# Side-chain recognition between a nanobody and a Rhodoblastus protein

The target is a periplasmic protein-like protein from Rhodoblastus.

Target sequence: MLSRSLGLISLGALAAGALVATQAQAMTFRLESLGGACRGGCPMAIVAEGQITNSTPHDFLAFLRENGANRDLRTVVFLNSEGGYVVASMELGQIFRRIGAATVVARLAPSAGRGGRFLSAHCLSACVYAFMGGRKRVAPQGSSLGIHRMFANQVTDAGAFGDGAVVRRYDNGSMAAHLMAYSVRMGVSSDLIRTAEHISSSTLHMVTPSEMTRWRLASRVF

Starting nanobody sequence: EVQLLESGGGEVQPGGSLRLSCAASGFDFEDYRMSWYRQAPGKQREWVSTIYIFDRTFYAESVKGRFTISRDNAKNTLYLQMSSLRAEDTAVYYCAKMNPRASGLGFRPEDHDYWGQGTLVTVKP

Folding the sequences together gives this model.
Amino acid sequence: MLSRSLGLISLGALAAGALVATQAQAMTFRLESLGGACRGGCPMAIVAEGQITNSTPHDFLAFLRENGANRDLRTVVFLNSEGGYVVASMELGQIFRRIGAATVVARLAPSAGRGGRFLSAHCLSACVYAFMGGRKRVAPQGSSLGIHRMFANQVTDAGAFGDGAVVRRYDNGSMAAHLMAYSVRMGVSSDLIRTAEHISSSTLHMVTPSEMTRWRLASRVF
Amino acid sequence: EVQLLESGGGEVQPGGSLRLSCAASGFDFEDYRMSWYRQAPGKQREWVSTIYIFDRTFYAESVKGRFTISRDNAKNTLYLQMSSLRAEDTAVYYCAKMNPRASGLGFRPEDHDYWGQGTLVTVKP
Repeated sequence: MLSRSLGLISLGALAAGALVATQAQAMTFRLESLGGACRGGCPMAIVAEGQITNSTPHDFLAFLRENGANRDLRTVVFLNSEGGYVVASMELGQIFRRIGAATVVARLAPSAGRGGRFLSAHCLSACVYAFMGGRKRVAPQGSSLGIHRMFANQVTDAGAFGDGAVVRRYDNGSMAAHLMAYSVRMGVSSDLIRTAEHISSSTLHMVTPSEMTRWRLASRVF
Repeated sequence: EVQLLESGGGEVQPGGSLRLSCAASGFDFEDYRMSWYRQAPGKQREWVSTIYIFDRTFYAESVKGRFTISRDNAKNTLYLQMSSLRAEDTAVYYCAKMNPRASGLGFRPEDHDYWGQGTLVTVKP
């Protein structure tokens, strides 16, 4: 049977296949309650989990149209993602900025288990560029941000998922320049990009607490 | 109802310039990726350029450096500025709205769910 806890559905391949399919699934969005007494101004808590695909920015806009009945609510987006398409991630981050959202690298737990209300999560690779879009950015202790060199996919005969192969091409400098301009617009030091350009796309550099401060990328607390 | 209405086509000498416009209605234009395609007589529809929601642009190699895609969200209008025109640029040019559910990047016709009727560009020999 499919996993019920996250609302992500993988078909009857196997437990191992279901776990892999869940990790590979496109980012989904849902509302969650933060609890507590709020005088009509509780933040809208959005849980965003999964891979940032080419359709993810529009999926988020559709989600907002379907769920934005109270237009005065402040928004907090809880991110848990291994990455995805970098240009779509920048689009997503710009939508976060446009709506004035805070971004937090965490999962929400329903119960009062060890660790309280938030569970650790990660925001890796292209996810970092969506995370940058938050007007307030938080990566609590236990959560991680990871970076590496970004690249543009070259679509061959049938696109990313068709009969053709997706040919990976490293950015000759054009993508890095766009990412630097984007990061500065988001209030993040372009030194993040310069560091990432020296990290092979086959590995990750986990951002340290001192780098978070130096780059103005994130705080560890709200 | 989604509508896409191209204009600005016409005849031009080699080396000349034209600016195509596409008036969009029936959807929240600023939230969608948009493309230009072209079709020469007897040929398949060919991707020209795509612009994403926050103005990231992509170009076919045959037009890079000569054509510029842009958008004006306040006017719900997509543009194609064409310069240094050549005989091989002669075609009907189509405006297209990308299907937000498409898995592709906008570089293939099947990534799009609505099309304009086209505007003819003729570059004289």

All structures here are predicted, and each outcome comes from comparing computed interfaces, not from measurement.

## 1. Binder position 52

In this mutant, histidine in place of Tyr52 is predicted to make the binder less sticky. Tyrosine rests against the target's Val87 and Glu91, which a smaller, more polar ring may cover poorly. The mutant cannot be placed reliably, so this is conjecture. The starting design remains the incumbent.

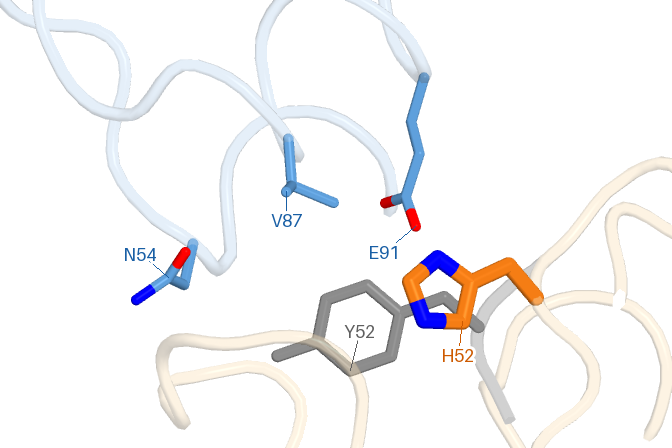
Histidine (orange) in place of Tyr52 (gray), with target residues Asn54, Val87 and Glu91 (blue). Each close-up shows one of several predicted models, with close polar atoms joined by dashes; the text goes by what most predictions agree on, which may be fewer bonds.

## 2. Binder positions 53 and 103

Leucine in place of Ile53, with proline in place of Ser103, greatly improves predicted binding. Leucine keeps isoleucine's packing and backbone hydrogen bond with target Glu91, while proline gives up a glancing contact with target Asn54. The binder shifts, perhaps reflecting a better fit or a stiffer loop, but this pair cannot separate the causes. Both substitutions are carried forward.

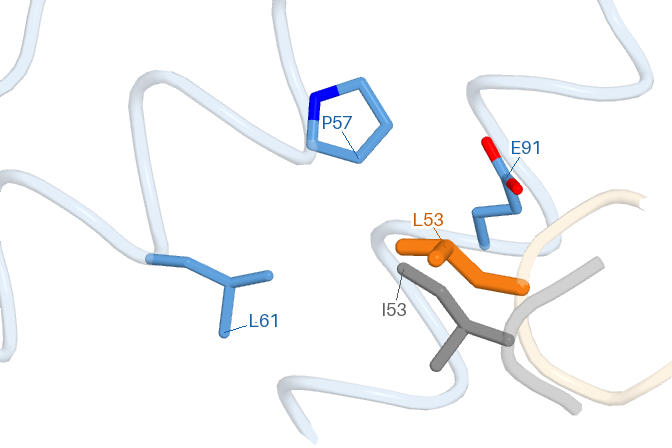
Leucine in place of Ile53, with target Pro57, Leu61 and Glu91.

## 3. Binder position 52

With phenylalanine in place of Tyr52, computed affinity falls sharply. The ring still meets target Val87 and Glu91. The binder's Arg33 loses its hydrogen bond to the backbone of target Asn54, while its Pro103 gains a backbone bond to that residue. Only a hydroxyl is removed, and the contacts do not clearly explain so large a cost.

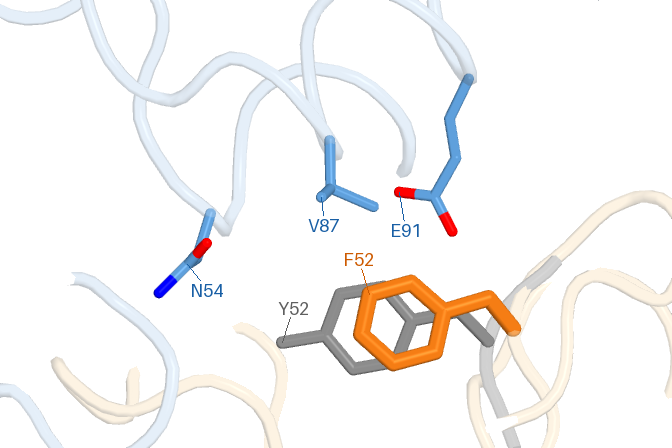
Phenylalanine in place of Tyr52, with target Asn54, Val87 and Glu91.

## 4. Binder position 54

Asparagine in place of Phe54 renders the modelled binder less sticky. Phenylalanine lies across Gln94 and Ile95 on a target helix, whereas asparagine packs only against Glu91. The binder moves, gaining salt bridges to target Arg98 and Asp171 and losing a hydrogen bond to His58. The new charge pairs apparently cannot repay the lost aromatic packing.

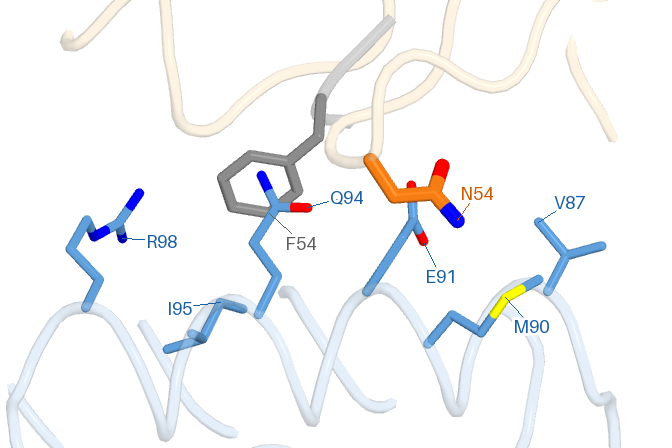
Asparagine in place of Phe54, with target Glu91, Gln94, Ile95 and Arg98.

## 5. Binder position 107

Lysine in place of Phe107 strengthens predicted binding and joins the incumbent. Packing at this position moves from target Val155 to Tyr170. As the binder resettles, its Phe58 reaches target Met175 and His178, and its Pro100 forms a backbone hydrogen bond with target Ser55, although its Arg33 loses a bond to target Asn54. The benefit may therefore be indirect.

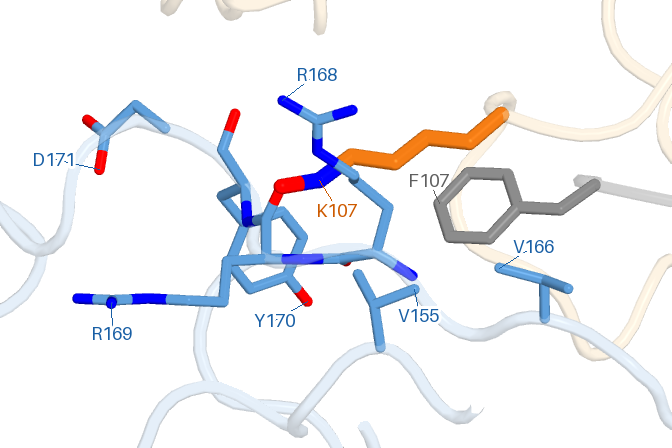
Lysine in place of Phe107, with target Val155, Arg168, Tyr170 and Asp171.

## 6. Binder positions 56 and 100

With serine in place of Arg56 and alanine in place of Pro100, expected affinity decreases. Arginine lies along target Met90 and His178 and hydrogen-bonds to Gln94; serine, probably too short, makes no lasting contact. Alanine still touches target His58 but lacks proline's backbone bond to Ser55. Either loss could be responsible.

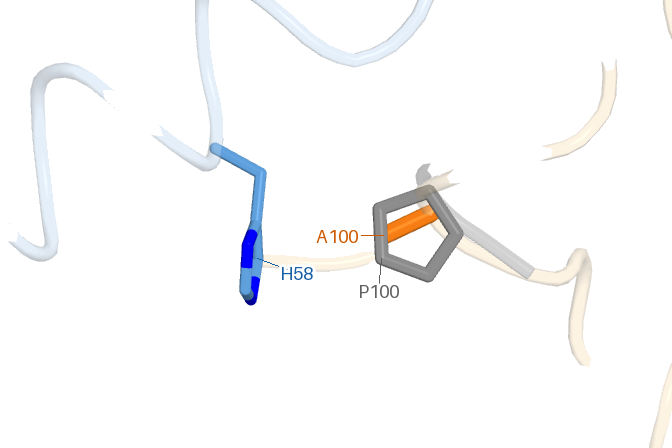
Alanine in place of Pro100, with target His58.

## 7. Binder position 102

Glutamine in place of Ala102 leaves the modelled binder about as sticky as before. Both residues hydrogen-bond to target Asn54 through the backbone, which plausibly makes this side-chain exchange unimportant. The incumbent keeps alanine.

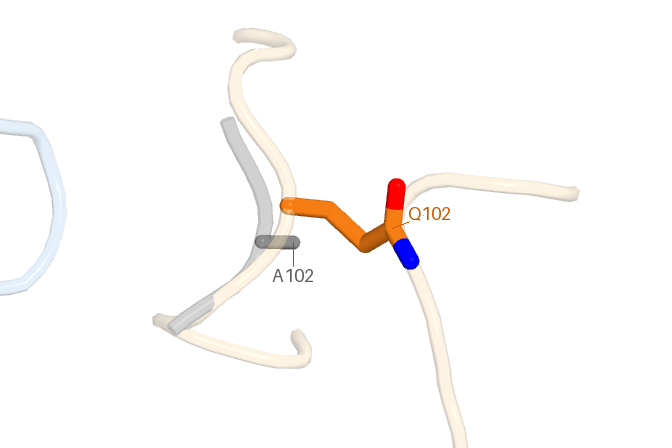
Glutamine in place of Ala102, with no target residue near enough to draw.

## 8. Binder positions 53 and 102

Histidine in place of Leu53, with leucine in place of Ala102, severely weakens predicted binding. The original residues make backbone hydrogen bonds to target Glu91 and Asn54, respectively. A polar ring may suit position 53 poorly, but the mutant has no dependable placement, and neither substitution can be blamed alone.

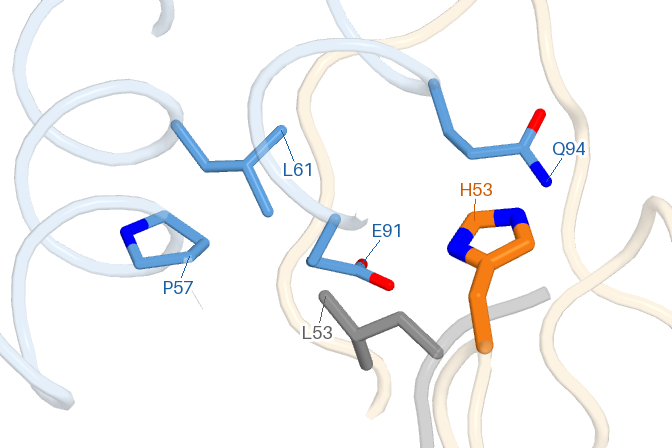
Histidine in place of Leu53, with target Pro57, Leu61, Glu91 and Gln94.

## 9. Binder position 52

With glycine in place of Tyr52, computed affinity drops. Packing against target Val87 and Glu91 dwindles to a brush with Glu91, and the displaced binder loses hydrogen bonds to target His58 and Asn54. Tyrosine thus outperforms histidine, phenylalanine and glycine, suggesting that the site favors ring and hydroxyl together.

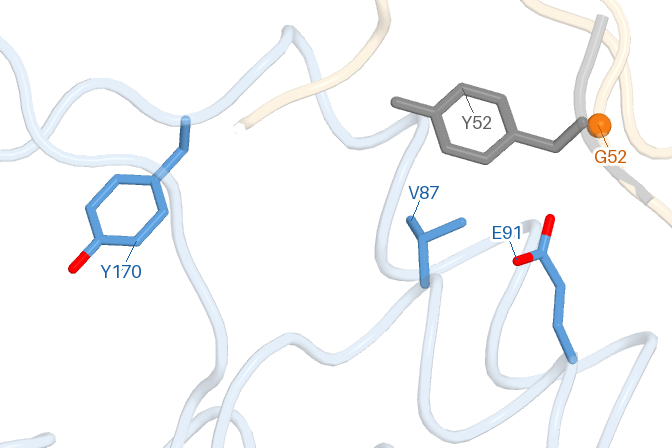
Glycine in place of Tyr52, with target Val87, Glu91 and Tyr170.

## 10. Binder positions 54 and 58

Leucine in place of Phe54 and glutamine in place of Phe58 are predicted to make the binder far less sticky. Of the target's Gln94, Ile95 and Arg98, position 54 retains only Gln94. Position 58 relinquishes target Val87, Asp171, Met175 and His178. Losing two broad aromatic surfaces is the likely cause, though their shares are unknown.

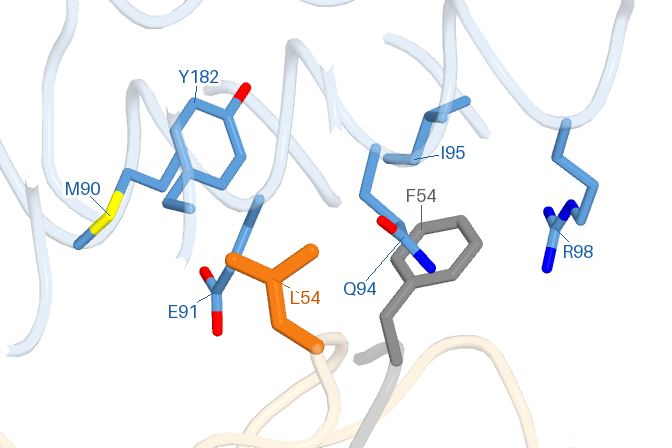
Leucine in place of Phe54, with target Gln94, Ile95 and Arg98.

## 11. Binder position 53

Isoleucine in place of Leu53 greatly weakens computed binding. This reversal isolates one substitution from the second mutant and shows that leucine matters in itself. Contacts with target Glu91 persist, but binder Phe58 leaves target Met175, and binder Pro103 loses its backbone bond to target Tyr85. Isoleucine branches closer to the backbone, which may disturb the fit elsewhere.

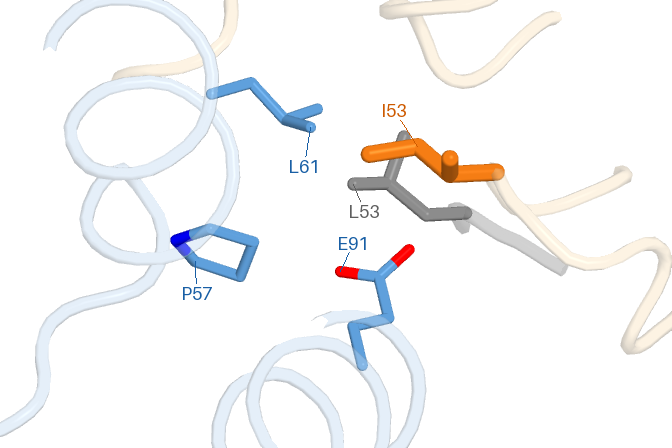
Isoleucine in place of Leu53, with target Pro57, Leu61 and Glu91.

## 12. Binder position 54

With isoleucine in place of Phe54, predicted affinity declines steeply. Packing slides from target Gln94, Ile95 and Arg98 to Met90, Glu91 and Gln94. The binder gains salt bridges to target Arg98, but its Phe58 parts from target Met175 and His178. Hydrophobicity alone seems insufficient; the flat ring probably helps seat the binder.

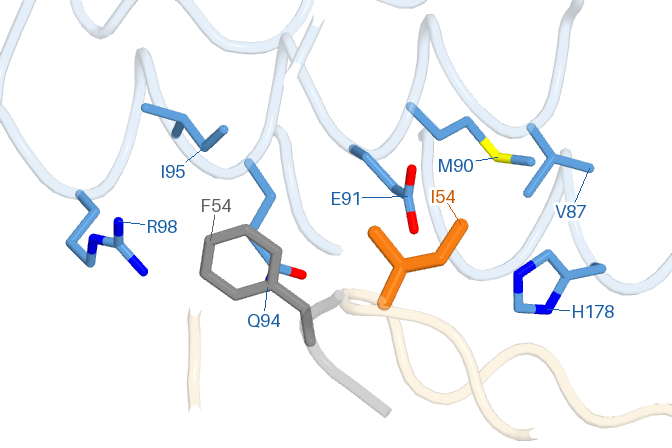
Isoleucine in place of Phe54, with target Met90, Glu91, Gln94, Ile95 and Arg98.

## 13. Binder position 105

Glycine in place of Leu105 renders the modelled binder stickier and is carried forward. Leucine only grazes target Asn54 and Tyr85, and glycine grazes Asn54 alone; binder Tyr32 also loses its hydrogen bond to target His58. These contacts do not explain the gain, though glycine may let the loop relax.

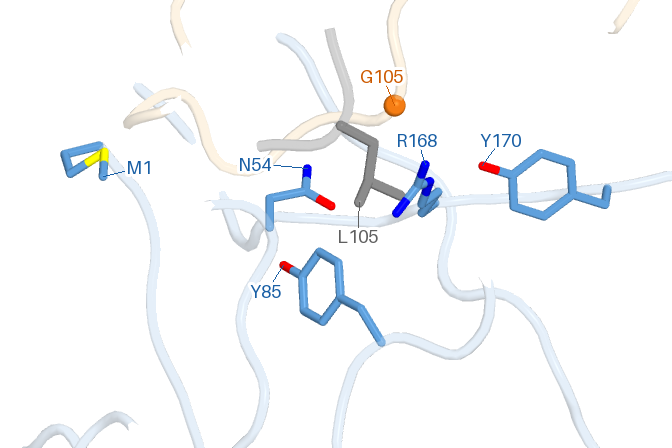
Glycine in place of Leu105, with target Asn54, Tyr85, Arg168 and Tyr170.

## 14. Binder positions 32 and 110

Tryptophan in place of Tyr32, with aspartate in place of Glu110, weakens predicted binding. Either ring leans on target His58, and neither acidic residue steadily touches the target, so the contacts leave the decline unexplained. The incumbent stands.

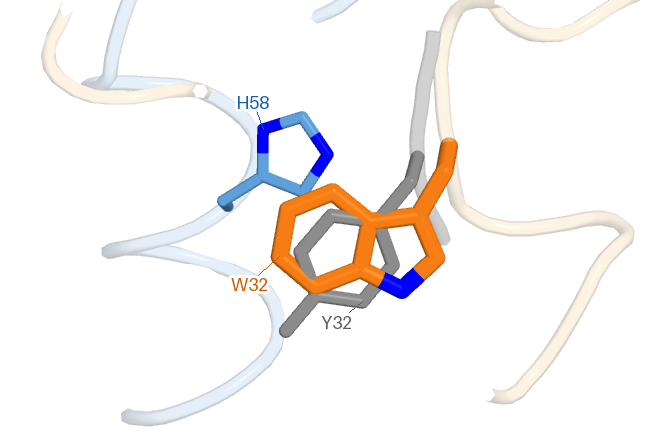
Tryptophan in place of Tyr32, with target His58.

## What the predictions favor

The best design carries Leu53, Pro103, Gly105 and Lys107. Its interface is confidently modelled, and it is predicted to bind far better than the start.

Final sequence: EVQLLESGGGEVQPGGSLRLSCAASGFDFEDYRMSWYRQAPGKQREWVSTIYLFDRTFYAESVKGRFTISRDNAKNTLYLQMSSLRAEDTAVYYCAKMNPRAPGGGKRPEDHDYWGQGTLVTVKP

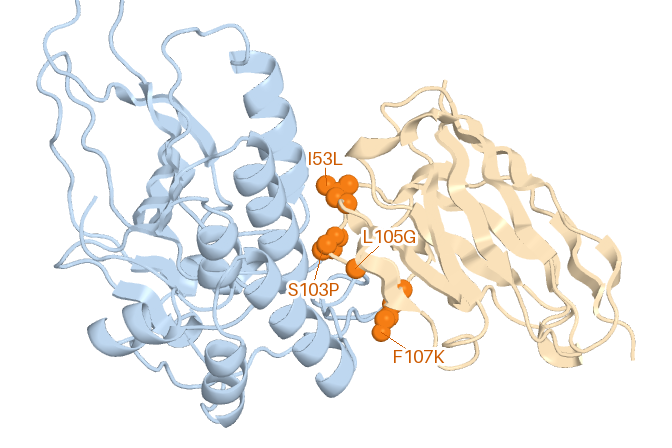
The final complex, with the target pale blue, the binder pale orange and side chains that differ from the start as orange spheres.

Against the target's helices, the predictions favor precisely shaped side chains in and around the binder's CDR2 loop: tyrosine at 52 on target Val87 and Glu91, leucine at 53 beside Glu91, and phenylalanine at 54 across Gln94, Ile95 and Arg98. The binder's long Arg56 and aromatic Phe58 extend this patch to target His178, although neither is tested alone.

Around that core, binder Asp31, Arg33 and Arg101, all unvaried, pair with target Arg65, Glu91 and Asp59, respectively. Binder residues 102 to 104 hold target Asn54 through their backbone, and nearby the predictions prefer glycine at 105 and lysine at 107 to the original hydrophobic residues.

They disfavor trimming the binder's Tyr52, even by its hydroxyl, placing isoleucine at 53, or exchanging the ring at 54 for a smaller polar or aliphatic group, even when new salt bridges appear in return.